Scientist: The binder covers a helix and neighboring loops on a carrier domain-containing protein from Actinomycetota, a surface where acidic residues surround a small nonpolar patch.

The target is: MTDQDKTLAVITQFLTRADKSTDDVSPTTGLYGDGLELDSLEAAELSAMLEDEFGNDPFSSGDELPQTVGDILAFYEVAAPA

The starting minibinder is: PYRFMEEFLRLVRNMPVRIDAGRSEYIEVTVPVKGGRGSIFVFFYRDGTVVFESRDGSRTTIRPSDGEYARRARMMLRRIANVLAKVLRNQ

In silico complex, binder last:
């Protein structure tokens, strides 16, 4: 299972728990607004789930929040061990 | 009795915070965000229960009877404060 597959599994698990559709999840899918429509609480919950799985998360690691599903995926591809 | 409330207030001390102590069961701490969609409501119950709510109706409840109660409550408070800080910088 690739790191991208593991990351998508966490995002999908979160969306399922939040009773949101998982059919439109792609690297260009926005996390807020027109995309997944996460609010600040939902972003914090996803941040917590990612940290539990990987020990870090993109919501905590920079000055800006990730904006798309692809931003989350890219974060872990850079940090993934070979 | 309102466990972790002082810790949360320290985390959000530089943000716009509203505190409502009008109910006997809990104290409500609100961090409003422009437009309303990003606002978070935290309810600190006398028994230690902490409820996190969004304007859109998302809710997370952490009870003293839950496994890893203190860790989960502190983690959520810190994550919420971190997310709000970044959201408010973009206002």
């Amino acid at each position: 299972m690739t790191d991208q597959d593991k990351t998508l599994a966490v995002i999908t698990q979160f969306l399922t728990r939040a009773d949101k559709s998982t059919d439109d999840v792609s690297p260009t899918t926005g996390l807020y607004g027109d995309g997944l429509e996460l609010d600040s609480l939902e972003a914090a919950e996803l941040s917590a789930m990612l940290e539990d799985e990987f020990g870090n998360d993109p919501f905590s690691s920079g000055d800006e929040l990730p904006q798309t599903v692809g931003d989350i995926l890219a974060f872990y591809e850079v940090a993934a061990p070979a | 009795p309102y466990r972790f409330m002082e810790e949360f207030l320290r985390l959000v001390r530089n943000m716009p915070v509203r505190i409502d102590a009008g109910r006997s069961e809990y104290i409500e701490v609100t961090v409003p965000v422009k437009g309303g969609r990003g606002s978070i409501f935290v309810f600190f119950y006398r028994d230690g229960t902490v409820v996190f709510e969004s304007r859109d109706g998302s809710r997370t409840t952490i009870r003293p009877s839950d496994g890893e109660y203190a860790r989960r409550a502190r983690m959520m408070l810190r994550r919420i404060a971190n997310v709000l800080a970044k959201v408010l910088r973009n206002q």

How do they meet?

Colleague: The binder's sheet lies over target Asp39 through Glu45, while its second helix runs past target Ala44, Ala48 and Glu51 to the loop spanning Asp57 to Leu65. All structures and binding outcomes here come from computation, not measurement. Each mutant is compared with the reference, the best design so far.

Scientist: What does F52Y do?

Colleague: It is predicted to be strongly deleterious. Binder Phe52, on strand 4, rests against target Leu41, and the mutant has no reliably modelled pose. The added hydroxyl may be awkward in this setting, but the contacts don't establish a cause.

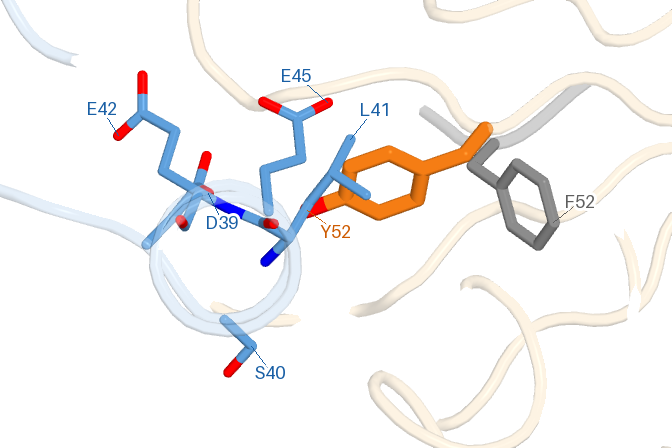
F52Y overlaid on the earlier pose near target Leu41, with the old side chain gray, the new one orange and target residues blue. Dashes in these pictures mark polar contacts in a single prediction; the discussion ignores those that don't recur across predictions.

Scientist: And I40L, on strand 3?

Colleague: That ranks worse, so the starting design stays. Binder Ile40 touches target Ser40 and Leu41; with leucine, the binder's placement becomes uncertain. The two are the same size, suggesting that shape matters.

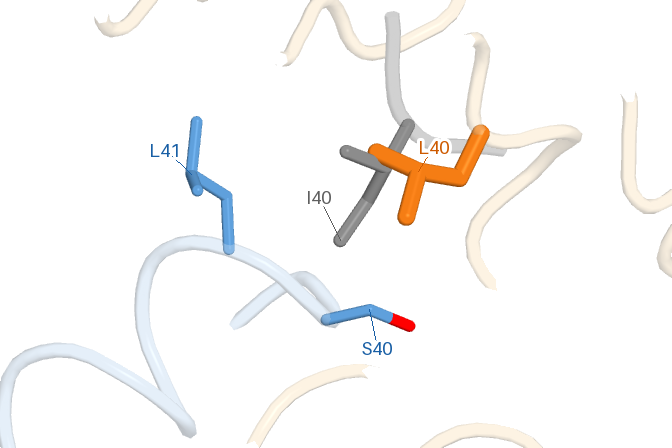
I40L beside target Ser40 and Leu41.

Scientist: How does T60L fare?

Colleague: It is a predicted gain and becomes the reference. On strand 5, binder Thr60 hydrogen-bonds to target Glu45, whereas leucine only grazes that residue and Leu41. Elsewhere, binder Arg89 gains a hydrogen bond to the backbone of target Asp63, and binder Val83 loses target Ala43. Leucine may suit the edge of the nonpolar patch, though such light contact explains little.

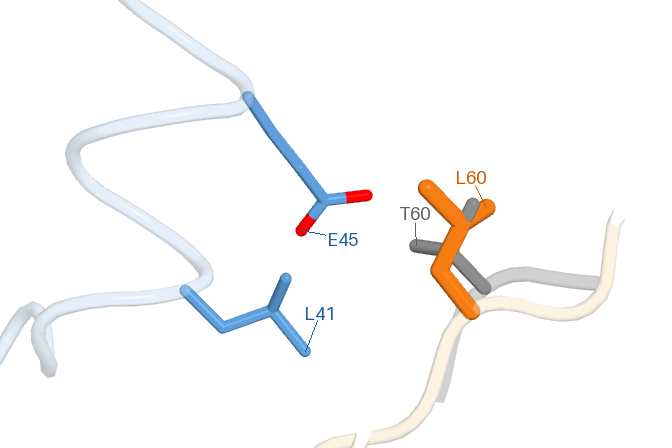
T60L near target Leu41 and Glu45.

Scientist: What about G38L together with N82S?

Colleague: The pair is a large predicted loss, with no dependable pose. In the starting design, binder loop residue Gly38 makes a backbone hydrogen bond to target Ser40. In the reference, Asn82 on the binder's second helix brushes target Phe59 and Ser60. Replacing glycine could strain the loop, but either mutation may be responsible.

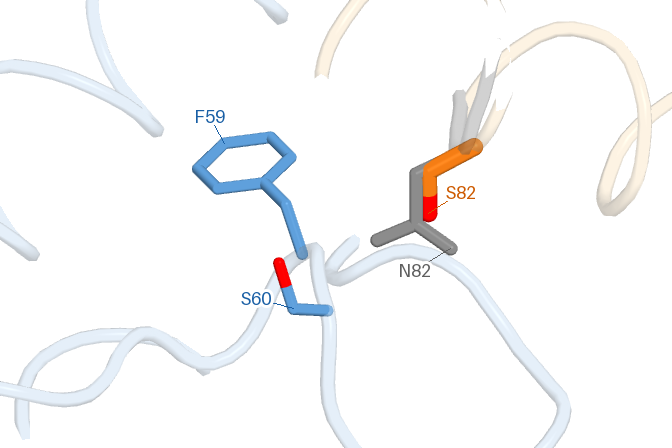
N82S overlaid on the earlier pose beside target Phe59 and Ser60.

Scientist: What happens with R79K, in that same helix?

Colleague: It is predicted to strengthen binding greatly and is carried forward. Binder Arg79 contacts target Ala44, forms a salt bridge with Glu51 and hydrogen-bonds to Ser60. Lysine keeps these, adds a bridge to target Asp57, and lies against Ser47, Ala48 and Glu51. Binder Met75, Val83 and Lys86 also gain packing. The slimmer side chain plausibly fits along the target helix while placing its charge between the acids.

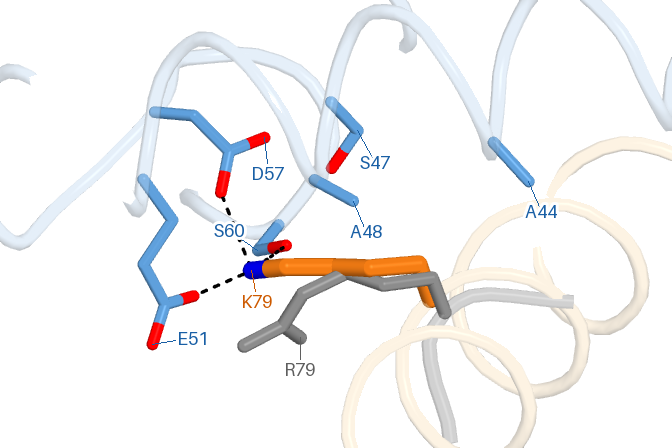
R79K among target Ala44, Ser47, Ala48, Glu51, Asp57 and Ser60.

Scientist: And R59F, on strand 5?

Colleague: It is predicted to be neutral and isn't kept. Either side chain only skims target Leu41, which may be why exchanging a charge for a ring matters so little. Binder Lys86 loses contact with target Glu64 at no evident cost.

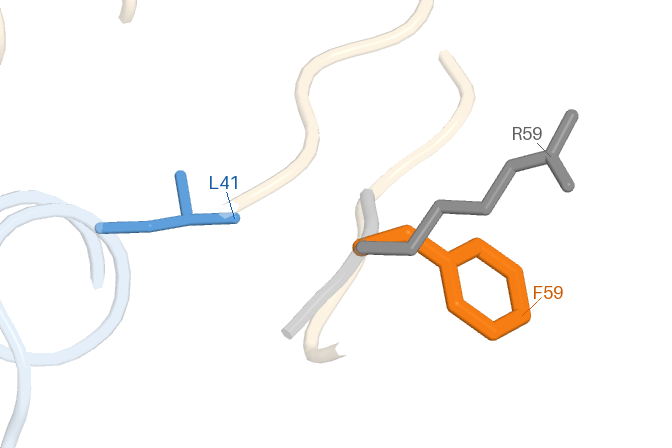
R59F near target Leu41.

Scientist: What does F52Y do in the present reference?

Colleague: Here it ranks about the same, and binder Phe52 stays. Both rings sit against target Leu41. Its earlier loss therefore depends on context: perhaps the interface with T60L and R79K is secure enough to accommodate the hydroxyl.

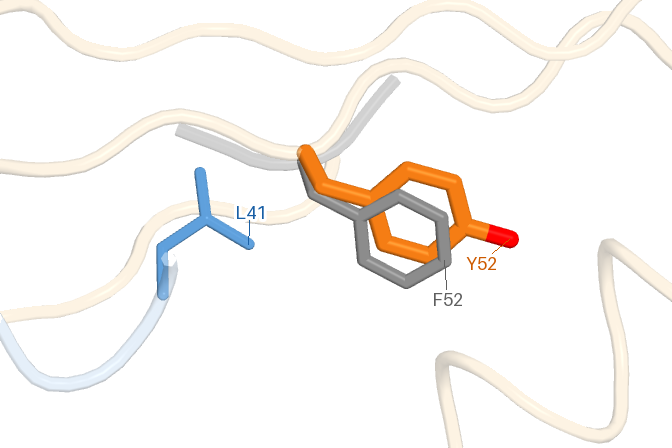
F52Y beside target Leu41.

Scientist: How about V83I?

Colleague: Predicted binding is essentially unchanged, so valine remains. From the second helix, binder Val83 meets target Ser40, Ala43, Ala44 and Leu65. Isoleucine also reaches target Phe59, but binder Ile80 loses target Leu41, and binder Lys86 loses target Ser61 and Glu64. These changes may cancel.

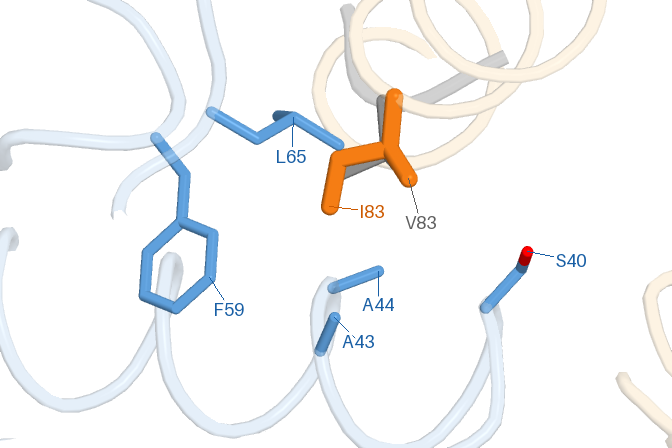
V83I among target Ser40, Ala43, Ala44, Phe59 and Leu65.

Scientist: And M76V?

Colleague: That is neutral in the predictions and isn't adopted. Binder Met76, also on the second helix, leans on target Ala44 and Glu45, while the shorter valine makes no persistent contact. The methionine's packing apparently contributes little.

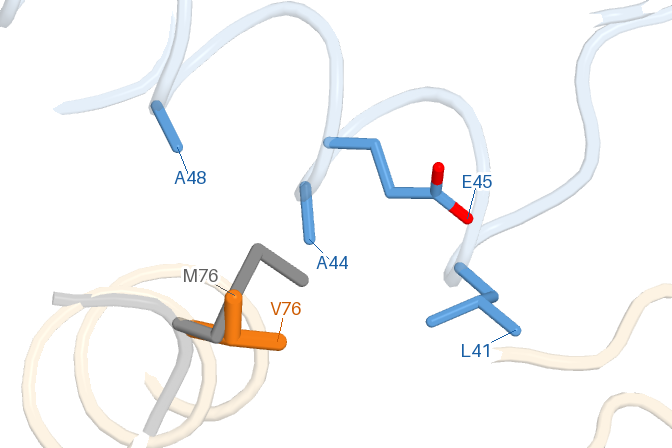
M76V near target Leu41, Ala44, Glu45 and Ala48.

Scientist: What comes of I40F?

Colleague: It ranks level with the reference, which keeps Ile40. Phenylalanine holds target Leu41 but gives up Ser40. Meanwhile, binder Ile80 shifts from target Leu41 to Ser40, and binder Leu60 picks up Leu41, so neighbors seem to compensate. Leucine ranks worse here in the starting background, so being nonpolar is no guarantee.

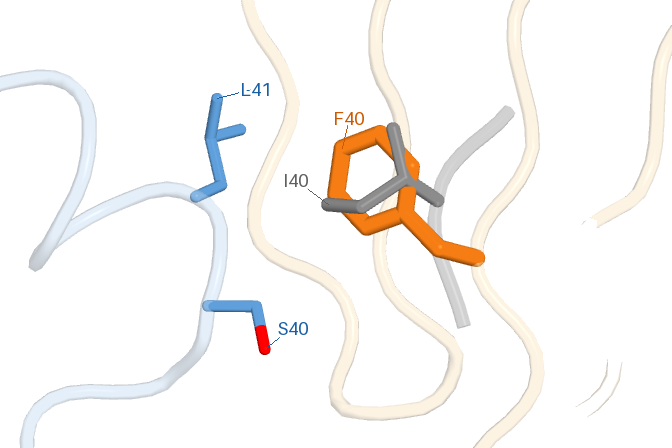
I40F beside target Ser40 and Leu41.

Scientist: What about S54W, on strand 4?

Colleague: It is a far poorer predicted binder. Binder Ser54 hydrogen-bonds to target Asp39, and the mutant cannot be placed with confidence. Tryptophan removes the hydroxyl and probably crowds a spot where the sheet comes close to the target.

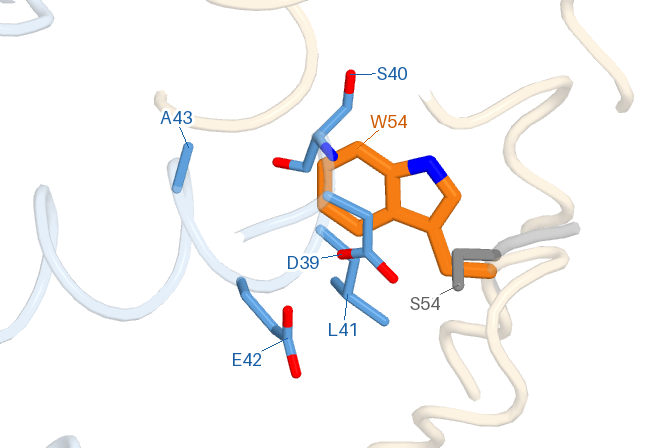
S54W overlaid on the earlier pose near target Asp39 through Ala43.

Scientist: And M75K combined with I80L?

Colleague: Together they are predicted to be beneficial, and both enter the reference. On the second helix, binder Met75 touches target Ala48 and Glu51; lysine keeps Ala48 and forms salt bridges with Glu51 and Asp52. Binder Ile80 touches target Leu41 and Ala44, while leucine retains only Ala44. Binder Asn82 gains a hydrogen bond to the backbone of target Phe59, though binder Lys86 loses target Ser61 and Glu64. Charge pairing is an appealing explanation, but neither mutation is assessed alone.

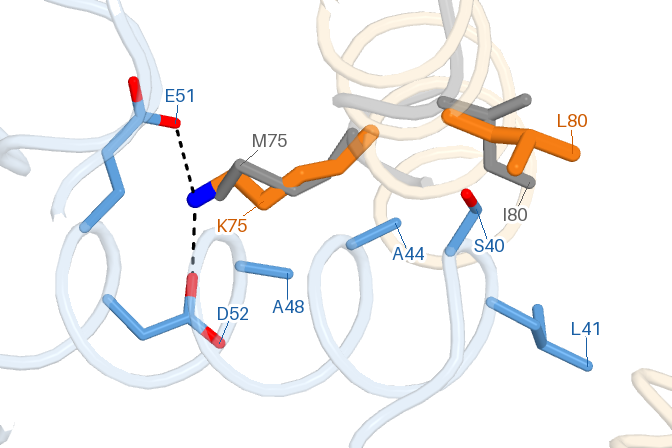
M75K and I80L with target Leu41, Ala44, Ala48, Glu51 and Asp52.

Scientist: How does V83W rank?

Colleague: Far worse. Tryptophan retains valine's contacts with target Ser40, Ala43 and Leu65 but loses Ala44. Binder Ser58 also loses its hydrogen bond to target Glu42, although binder Lys86 regains one to target Ser61. Since isoleucine is tolerated, the site probably has room for an extra carbon but not for a bulky double ring.

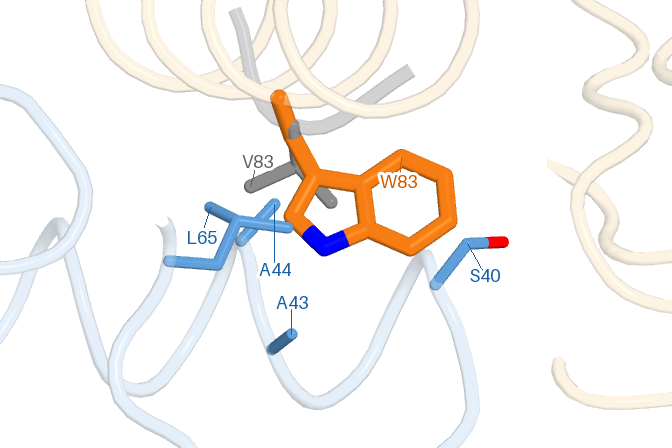
V83W among target Ser40, Ala43, Ala44 and Leu65.

Scientist: What do K75N and K86H do together?

Colleague: They are predicted to weaken binding. Binder Asn75 gives up the salt bridges to target Glu51 and Asp52 and scarcely reaches the surface. Farther along the helix, binder Lys86 hydrogen-bonds to the backbone of target Phe59 and Gly62 and touches Asp63 and Leu65; histidine merely rests against Glu64 and Leu65. Binder Val83 also loses target Leu65. Losing either lysine could account for the result.

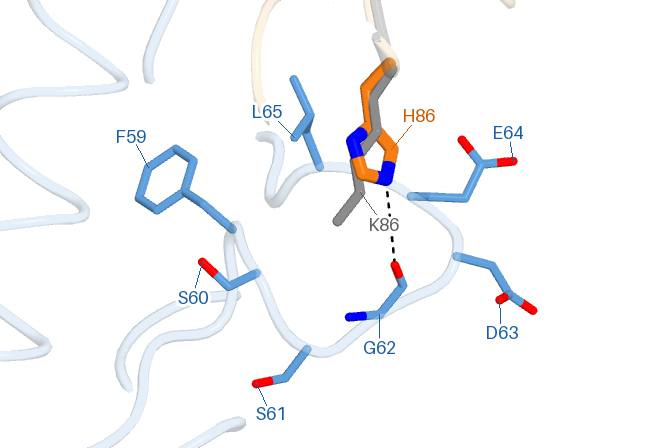
K86H beside the target loop from Phe59 to Leu65.

Scientist: And R37E with K79L?

Colleague: That mutant is a predicted loss. Binder loop position 37 has no lasting target contact either way. Binder Leu79 still touches target Ser47 and Ala48 but cannot make lysine's polar links to Glu51, Asp57 and Ser60. A new bridge from binder Arg78 to target Glu51 apparently doesn't compensate. Adding an acid near this acidic target might also contribute.

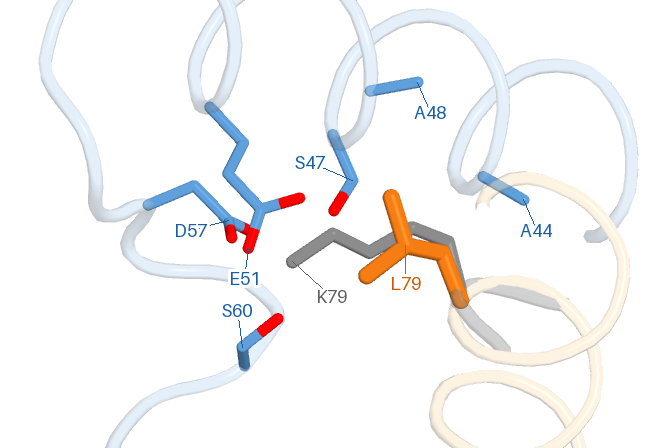
K79L near target Ser47, Ala48, Glu51, Asp57 and Ser60.

Scientist: What about K86R alone?

Colleague: It is predicted to be deleterious. Arginine keeps the hydrogen bond to target Gly62 and contact with Leu65, but loses the bond to Phe59 and contact with Asp63. The charge is unchanged, which suggests that lysine's compact tip better fits the loop's backbone carbonyls.

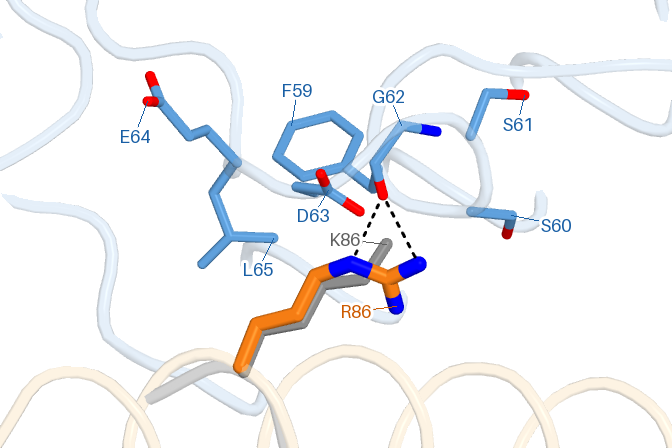
K86R beside target Phe59, Gly62, Asp63 and Leu65.

Scientist: How do L60Y and K79N fare as a pair?

Colleague: They rank worse. Binder Tyr60 lies against target Glu45, as leucine does in the reference. Binder Asn79 hydrogen-bonds to target Ser47 and Glu51 but lacks lysine's salt bridges. Binder Lys75 also loses its bridge to target Glu51, and binder Asn82 its bond to target Phe59. The contacts point toward position 79 without excluding the tyrosine.

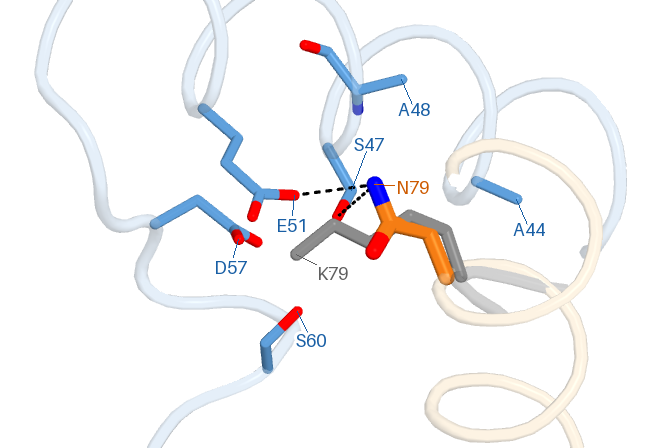
K79N near target Ser47, Glu51, Asp57 and Ser60.

Scientist: And S58I with K79M?

Colleague: This is a poorer predicted binder, so the reference holds. On strand 5, binder Ser58 hydrogen-bonds to target Asp39 and Glu42, whereas isoleucine only touches Glu42. Binder Met79 preserves much of lysine's packing but none of its polar bonds. Binder Arg37 gains contacts with target Glu37 and Asp39, while binder Asn82 loses its bond to target Phe59. Both mutations deprive target acids of partners, so either could matter.

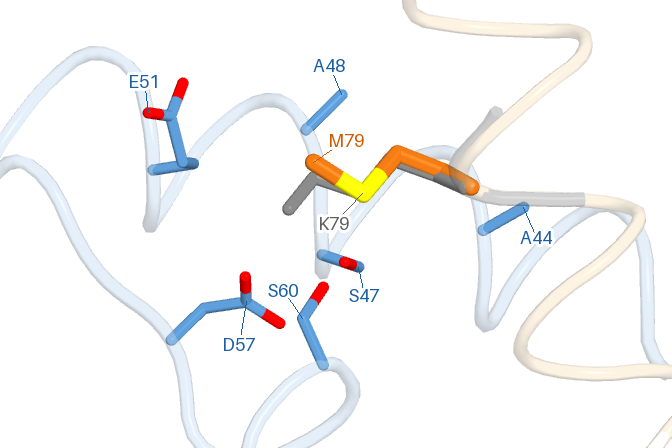
K79M near target Ala44, Ala48, Glu51 and Asp57.

Scientist: Which design is best overall?

Colleague: The one carrying T60L, M75K, R79K and I80L. It ranks far better than the start, and its interface is confidently predicted.

Its sequence is: PYRFMEEFLRLVRNMPVRIDAGRSEYIEVTVPVKGGRGSIFVFFYRDGTVVFESRDGSRLTIRPSDGEYARRARKMLRKLANVLAKVLRNQ

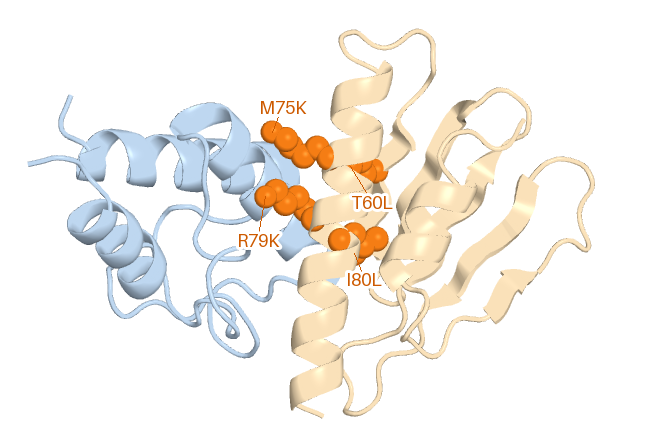
The whole final complex, with the target pale blue, the binder pale orange and side chains that differ from the start as orange spheres.

Scientist: So what does this target want from a binder?

Colleague: The predictions favor lysines along the binder's second helix: Lys79 between target Glu51 and Asp57, and Lys86 against the backbone of target Phe59 and Gly62. Arginine ranks worse at both, so shape seems to matter alongside charge. Binder Lys75, facing target Glu51 and Asp52, fits the pattern, though its support comes only from paired mutations.

They also favor nonpolar cover for target Leu41, Ala43 and Ala44, supplied by binder Ile40, Phe52, Leu80 and a modestly sized residue at 83, with leucine preferred to threonine at nearby position 60. Small polar residues, binder Ser54 and Ser58, partner target Asp39 and Glu42. Binder positions 59 and 76 appear more forgiving. The predictions argue against tryptophan at 54 or 83 and against combinations that strip away those lysines, and they show that a mutation tolerated in one background can be costly in another.